Engineer: The target is acyl carrier protein from Clostridiaceae: MKNYRKLVNEVLQEVIGIEIEENQYNLDLIENGLMDSLSMVNMILLMEERLGKRIDCKEFTNDDFRSFTTIEALVQRV

The starting nanobody, numbered sequentially along its chain: EVQLAESGGGLVEPGGSLRLSCAASGRITDDYVLGWGRQAPGKQRELVATILYDGTANYVDSVKGRFTISRDNAKNTVYLQMNSLKPEDTAVYYCNAFNLGGRGGGGISWGQGTQVTVSS

Folding the sequences together gives this model.
């Protein structure tokens, strides 16, 4: 299993400007106003750049952007 | 699948206004986030604004209070009203669409772009 925690942490720091600590990996970023539609699109663009490939996720939903943990799972699927 | 066509760019003086339009065609559902990005000479493309089906809008800090994004869901059209334009707003402006759910998801689609030049 590839470890994407460092990548996800770097992307989130760049997109929403905060570092997520391990005890906050399940924090709801949407409900807490940290993740919005601009952040979501920016995150996908940045992930494409870092992974060197286009992300074509046919089943993306709002829930995929909800927390560090769900974003980590999203990266595993791409 | 989604085709995007921008219009409304041009040359304007600092402090002026422009209104950009983007006609979207193909499968645009209520799960799509529509938006605008821009690319200035020698810079990477940046997102400027996004808008949800329900009208919820978000903006990059550099344009807050000056730009307003809106969408007409019946016409599948997104607009960008740009007021108080500055020379640093000079860029090619691109419409974009991103499906956040449902069937037929995918990556971000971009239009061909429309030039905005702010020059004294």
């Amino acid at each position: 299993m590839k470890n994407y925690r460092k990548l996800v942490n770097e992307v989130l720091q760049e997109v929403i400007g905060i570092e997520i600590e391990e005890n906050q990996y399940n924090l709801d970023l949407i409900e807490n106003g940290l993740m919005d539609s601009l952040s979501m699109v920016n995150m996908i663009l940045l992930m494409e750049e870092r992974l060197g490939k286009r992300i074509d996720c046919k089943e993306f939903t709002n829930d995929d952007f909800r927390s560090f943990t769900t974003i980590e799972a999203l990266v595993q699927r791409v | 699948e989604v085709q995007l066509a921008e219009s409304g760019g041009g040359l304007v003086e600092p402090g002026g206004s422009l209104r950009l339009s983007c006609a979207a065609s193909g499968r645009i559902t209520d799960d799509y986030v529509l938006g605008w990005g821009r690319q200035a000479p020698g810079k990477q493309r940046e997102l400027v604004a996004t808008i949800l089906y329900d009208g919820t809008a978000n903006y990059v800090d550099s344009v807050k209070g000056r730009f307003t994004i809106s969408r007409d869901n019946a016409k599948n059209t997104v607009y960008l009203q740009m007021n108080s334009l500055k020379p640093e707003d000079t860029a090619v402006y691109y419409c974009n669409a991103f499906n956040l759910g449902g069937r037929g998801g995918g990556g971000i689609s971009w239009g061909q772009g429309t030039q905005v030049t702010v020059s004294s």

Analyst: Every structure and binding outcome here is computed, not measured.

Engineer: The binder's Gly101, in CDR3, shares a backbone hydrogen bond with target Phe60. Is G101K a predicted improvement or regression?

Analyst: A regression, with no reliable pose. The loop may need glycine's flexibility there.

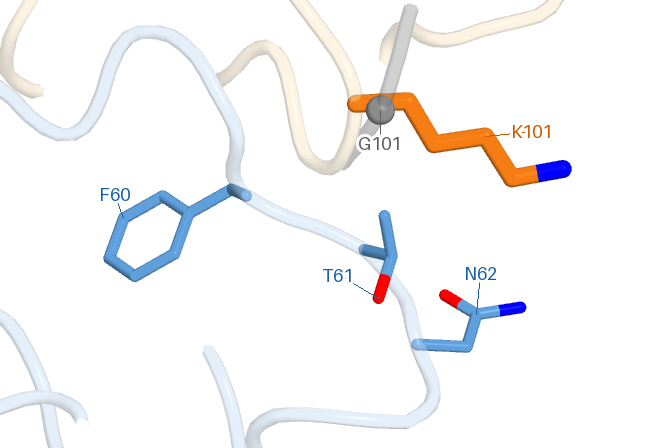
G101K beside target Phe60, Thr61 and Asn62, with old side chains gray, new ones orange and target residues blue. Only one of the repeated predictions is pictured each time, with dashes for its possible hydrogen bonds; some don't hold up in repeat predictions, and the text doesn't count them.

Engineer: Assume L100A, G105A and I108G together. Leu100 contacts target Met40 and Phe65, Gly105 bonds to the target's Lys58 backbone, and Ile108 meets target Val41, Ile44 and Leu45. Is binding predicted to drop?

Analyst: Yes, sharply, leaving the placement uncertain. Shrinking two hydrophobic side chains probably costs buried surface, though no mutation is isolated.

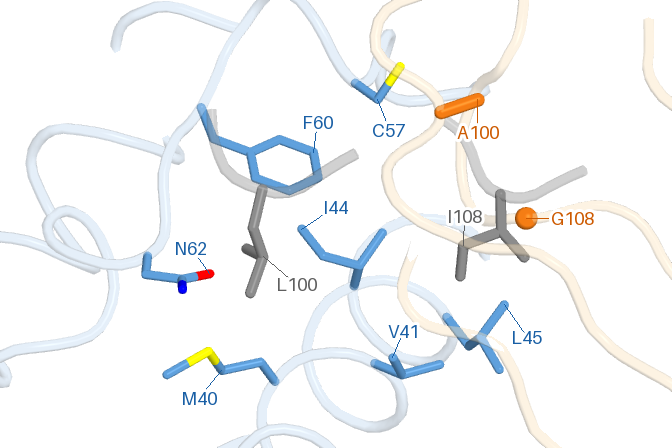
I108G and L100A near target Met40, Val41, Ile44 and Leu45.

Engineer: How would you classify V33A, L52K and L100F? Val33 in CDR1 grazes target Ser37 and Val41, Leu52 in CDR2 rests on Ser37, and Leu100 on Met40 and Phe65.

Analyst: Predicted binding is greatly decreased. Without a dependable structure, the three effects cannot be separated.

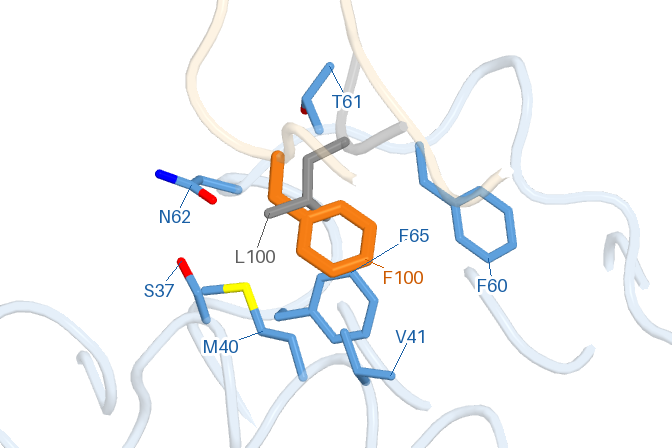
L100F near target Met40, Phe60 and Phe65.

Engineer: Ile108 lies against target Val41, Ile44 and Leu45. Is I108L predicted to bind less well than the parent?

Analyst: No, it is predicted to bind better and becomes the parent. Leu108 keeps those contacts and adds a backbone hydrogen bond to target Arg54, while binder Thr50 gains contact with Val41. Moving the side-chain branch away from the backbone may help the loop settle.

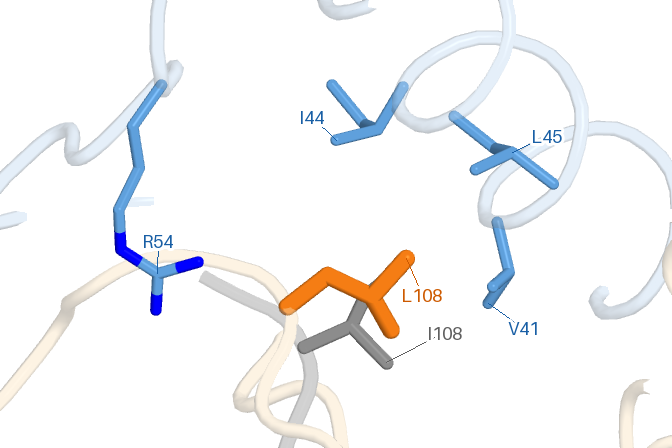
I108L with target Val41, Ile44, Leu45 and Arg54.

Engineer: Are L52T, Y59T and F98I predicted to strengthen or weaken binding? Leu52 contacts target Ser37, Tyr59 brushes Leu38, and Phe98 in CDR3 sits against Val41, Ile44, Phe60 and Phe65.

Analyst: They are predicted to strengthen it, and all three carry forward. Thr52 and Thr59 make only slight contact; Ile98 meets target Ile44, Cys57 and Phe60. Binder Asn99 gains Cys57, Leu100 trades Met40 and Phe65 for Phe60, and Gly106 bonds to Asp56 as Gly105 releases Lys58. The smaller residue at 98 may let CDR3 reseat, but the credit is shared.

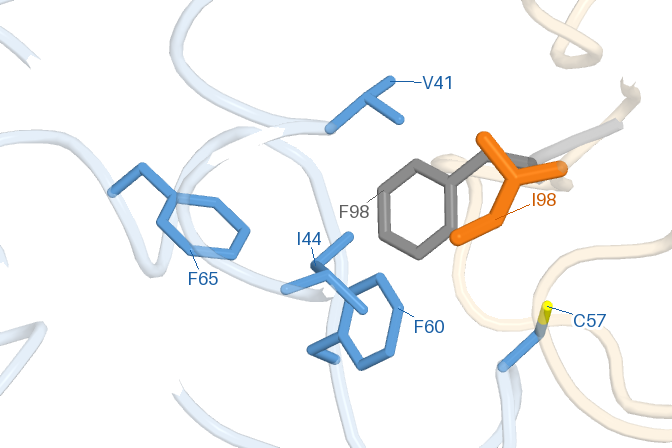
F98I among target Val41, Ile44, Cys57, Phe60 and Phe65.

Engineer: Asn99 contacts target Cys57, Arg103 grazes it, and Gly107 skims the target from Arg54 to Cys57. Are N99W, R103Q and G107V an improvement or a regression?

Analyst: A large predicted regression, with no trustworthy pose. Tryptophan or valine could crowd a loop lying so close to the target.

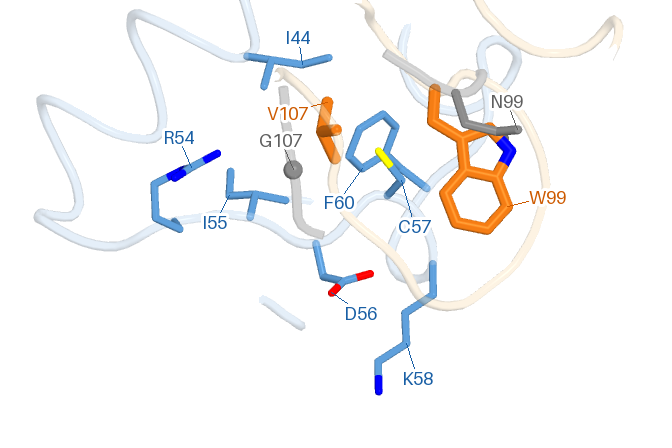
G107V and N99W overlaid on the parent's pose, near target Arg54 through Lys58.

Engineer: Thr50 in CDR2 nestles against target Ser37 and Leu38, hydrogen bonding to Ser37 and the Leu38 backbone. Assuming T50Q, does predicted binding drop?

Analyst: Yes, steeply, and the pose is unresolved. Glutamine is polar too, but probably too long to make those bonds.

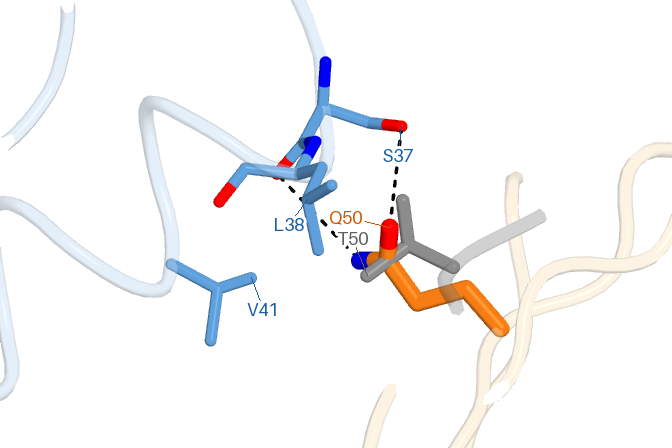
T50Q beside target Ser37, Leu38 and Val41.

Engineer: Gly106 hydrogen bonds through its backbone to target Asp56 and Cys57. Does G106V leave predicted binding increased, decreased or unchanged?

Analyst: Greatly decreased in the prediction, with no firm placement. Valine restricts the backbone, perhaps excluding the shape those bonds require.

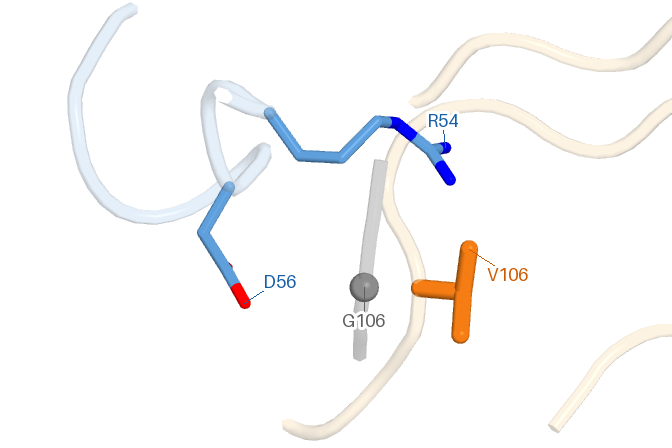
G106V overlaid on the parent's pose, near target Arg54 and Asp56.

Engineer: Is a variant with T50L, G104M and L108G expected to bind less well? Thr50 bonds to target Ser37 and Leu38, Gly104 brushes Asp56 through Lys58, and Leu108 covers Val41 and Leu45 while bonding to Arg54.

Analyst: Yes, far less well by prediction, and no clear pose emerges. Losing both a hydroxyl and a hydrophobic anchor is a plausible cause, though methionine could contribute.

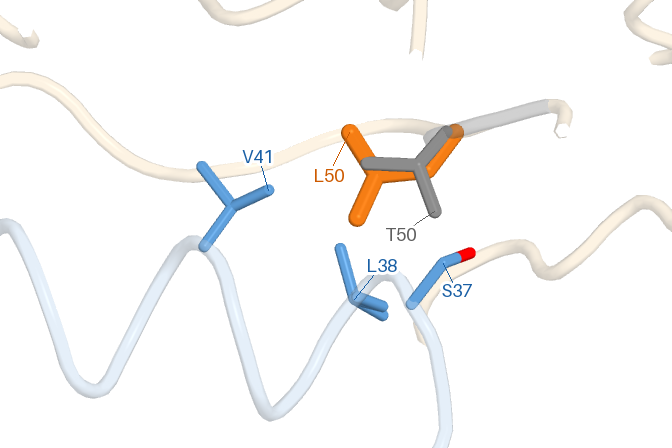
T50L overlaid on the parent's pose, with target Ser37, Leu38 and Val41.

Engineer: Is T50I alone, at that same contact with target Ser37 and Leu38, predicted to strengthen or weaken binding?

Analyst: It is predicted to weaken it greatly, leaving the complex uncertain. Isoleucine branches like threonine but is larger and lacks the hydroxyl, suggesting that branching alone is insufficient.

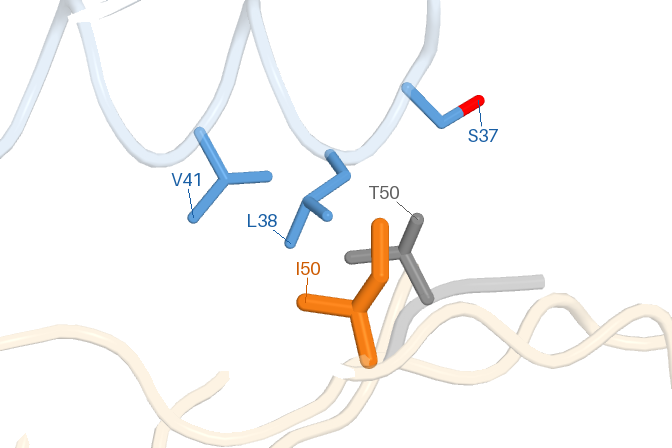
T50I beside target Ser37, Leu38 and Val41.

Engineer: Thr59 grazes target Leu38, Leu100 contacts Phe60 and Asn62, with a backbone bond to the latter, and Arg103 brushes Cys57. Are T59W, L100F and R103E an improvement or a regression?

Analyst: A predicted improvement, giving a new parent. Phe100 spreads across target Met40, Val41, Phe60, Thr61, Asn62 and Phe65. Glu103 bonds backbone to backbone with Lys58, while Trp59 stays peripheral. Binder Asn58 gains a hydrogen bond to Asp36, and Ile98 loses Cys57. The ring plausibly fills a largely hydrophobic patch, though its effect is not isolated. L100F also appeared in a much poorer variant, so its companions or the parent evidently matter.

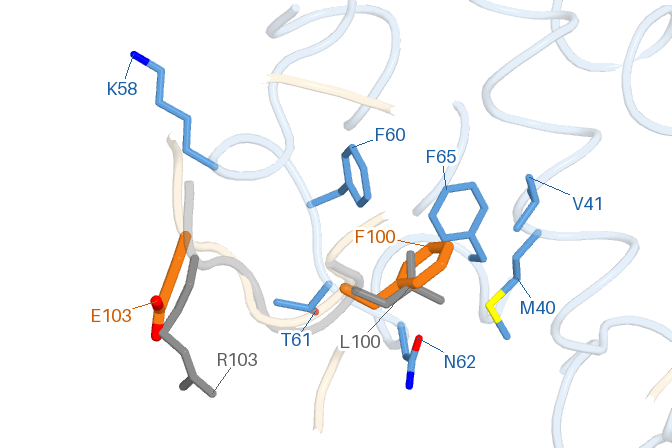
L100F and R103E with target Met40, Val41, Lys58, Phe60 and Phe65.

Engineer: Assume T50Q in this parent, where Thr50 bonds to target Ser37 and Leu38 and also contacts Val41. Is binding predicted to drop?

Analyst: Yes, heavily, again without a credible pose. The gains elsewhere apparently cannot offset a longer side chain here.

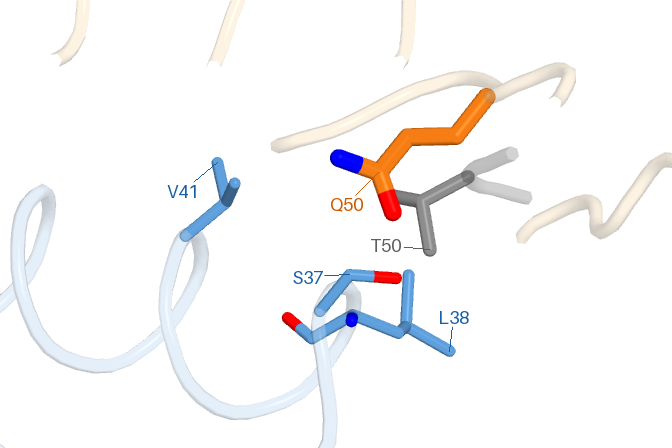
T50Q near target Ser37, Leu38 and Val41.

Engineer: How would you classify V33S, T50N and F100W? Val33 now rests on target Ser37, Thr50 bonds to it, and Phe100 covers the patch around Met40 and Phe65.

Analyst: Predicted binding is much decreased, and the placement is doubtful. Asparagine may miss threonine's bonding geometry, or tryptophan may overfill the patch; serine could also matter.

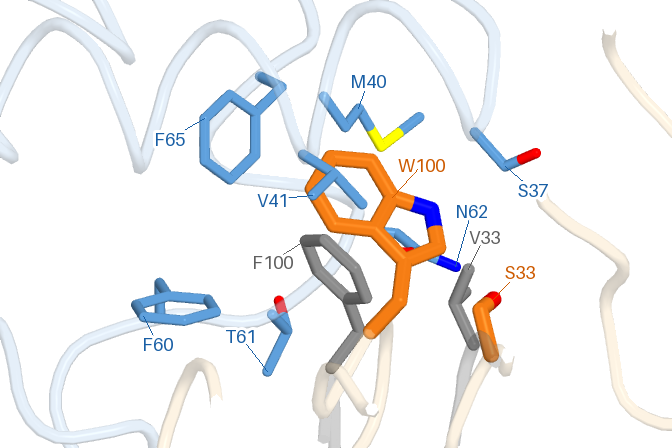
F100W and V33S overlaid on the parent's pose, near target Ser37, Met40 and Phe65.

Engineer: Thr52 skims target Ser37, Ile98 meets Ile44 and Phe60, and Asn99 contacts Cys57. Is a variant with T52D, I98V and N99L predicted to bind less well?

Analyst: Yes, the prediction is far poorer, with no settled pose. Valine may leave a gap, and aspartate may be repelled by target Asp36, but neither is tested alone.

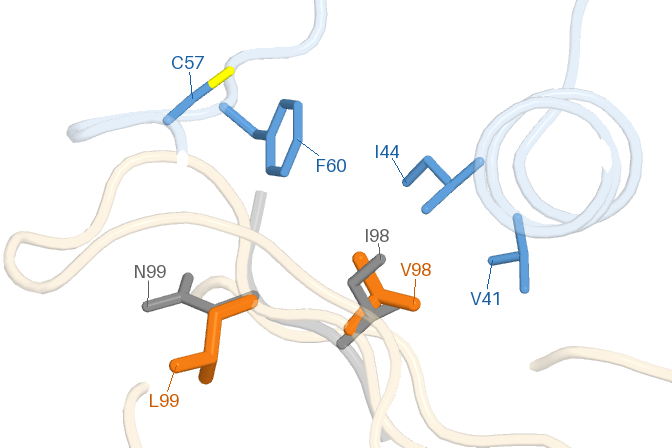
I98V and N99L near target Ile44, Cys57 and Phe60.

Engineer: Are F100S, G104A and L108V expected to strengthen or weaken binding? Phe100 spans its patch, Gly104 grazes target Asp56 and Lys58, and Leu108 covers Val41 and Leu45.

Analyst: They are predicted to weaken it severely, and the pose is unreliable. As with the earlier shrinking of positions 100 and 108, lost hydrophobic contact is a likely contributor.

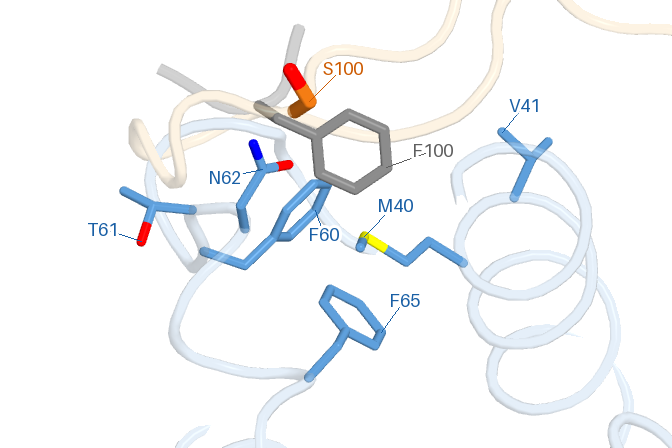
F100S overlaid on the parent's pose, with target Met40, Phe60 and Phe65.

Engineer: Val33 contacts target Ser37, Glu103 bonds to the Lys58 backbone, and Gly107 skims Arg54 through Cys57. Are V33F, E103D and G107S an improvement or a regression?

Analyst: A large predicted regression, with no convincing placement. Added bulk at 33 or 107 could crowd the interface, but the contacts do not settle the cause.

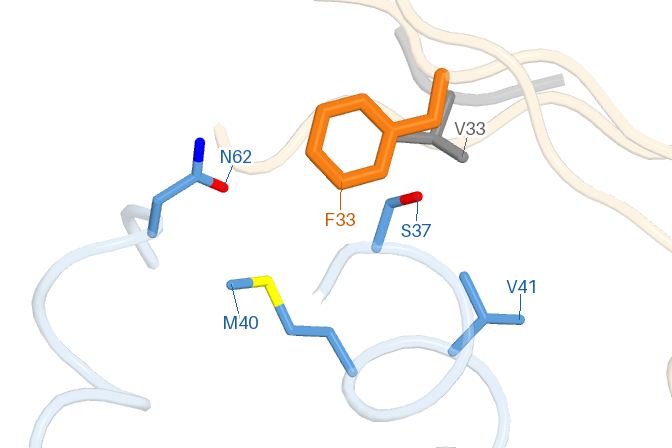
V33F near target Ser37, Met40, Val41 and Asn62.

Engineer: Which design is best overall?

Analyst: The variant that introduces T59W, L100F and R103E. Relative to the start it carries L52T, Y59W, F98I, L100F, R103E and I108L, with far better predicted binding and a confidently modelled interface.

Its sequence: EVQLAESGGGLVEPGGSLRLSCAASGRITDDYVLGWGRQAPGKQRELVATITYDGTANWVDSVKGRFTISRDNAKNTVYLQMNSLKPEDTAVYYCNAINFGGEGGGGLSWGQGTQVTVSS

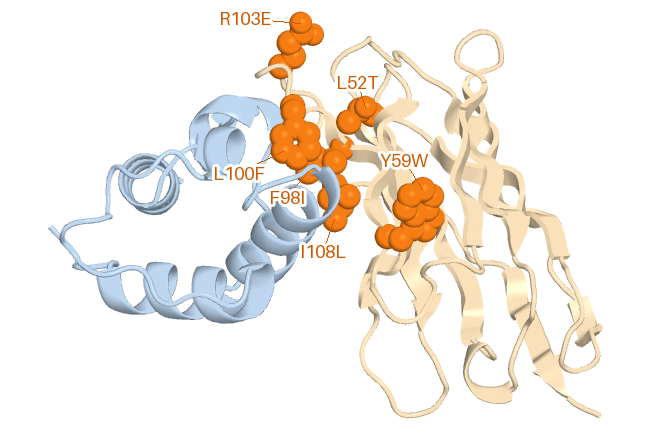
The final complex, target pale blue and binder pale orange, with side chains that differ from the start as orange spheres.

Engineer: What does this target want from a binder?

Analyst: The predictions favor hydrophobic cover for its helical face: binder Leu108, with framework Leu47 and Trp110, around target Val41 and Leu45, Ile98 against Ile44 and Phe60, and Phe100 across Met40, Phe60 and Phe65. Beside that, they favor short polar side chains: Thr50 bonding to target Ser37 and the Leu38 backbone, and Asn58 to Asp36 and Ser37. They also favor a glycine-rich CDR3 whose backbone, at Gly102, Glu103, Gly106 and Leu108, bonds along the target from Arg54 to Phe60.

Single mutations argue against longer or nonpolar replacements for Thr50, and against bulky ones for Gly101 or Gly106. Shrinking positions 98, 100 or 108 below their final size also looks unfavorable, though that evidence comes only from combined mutations.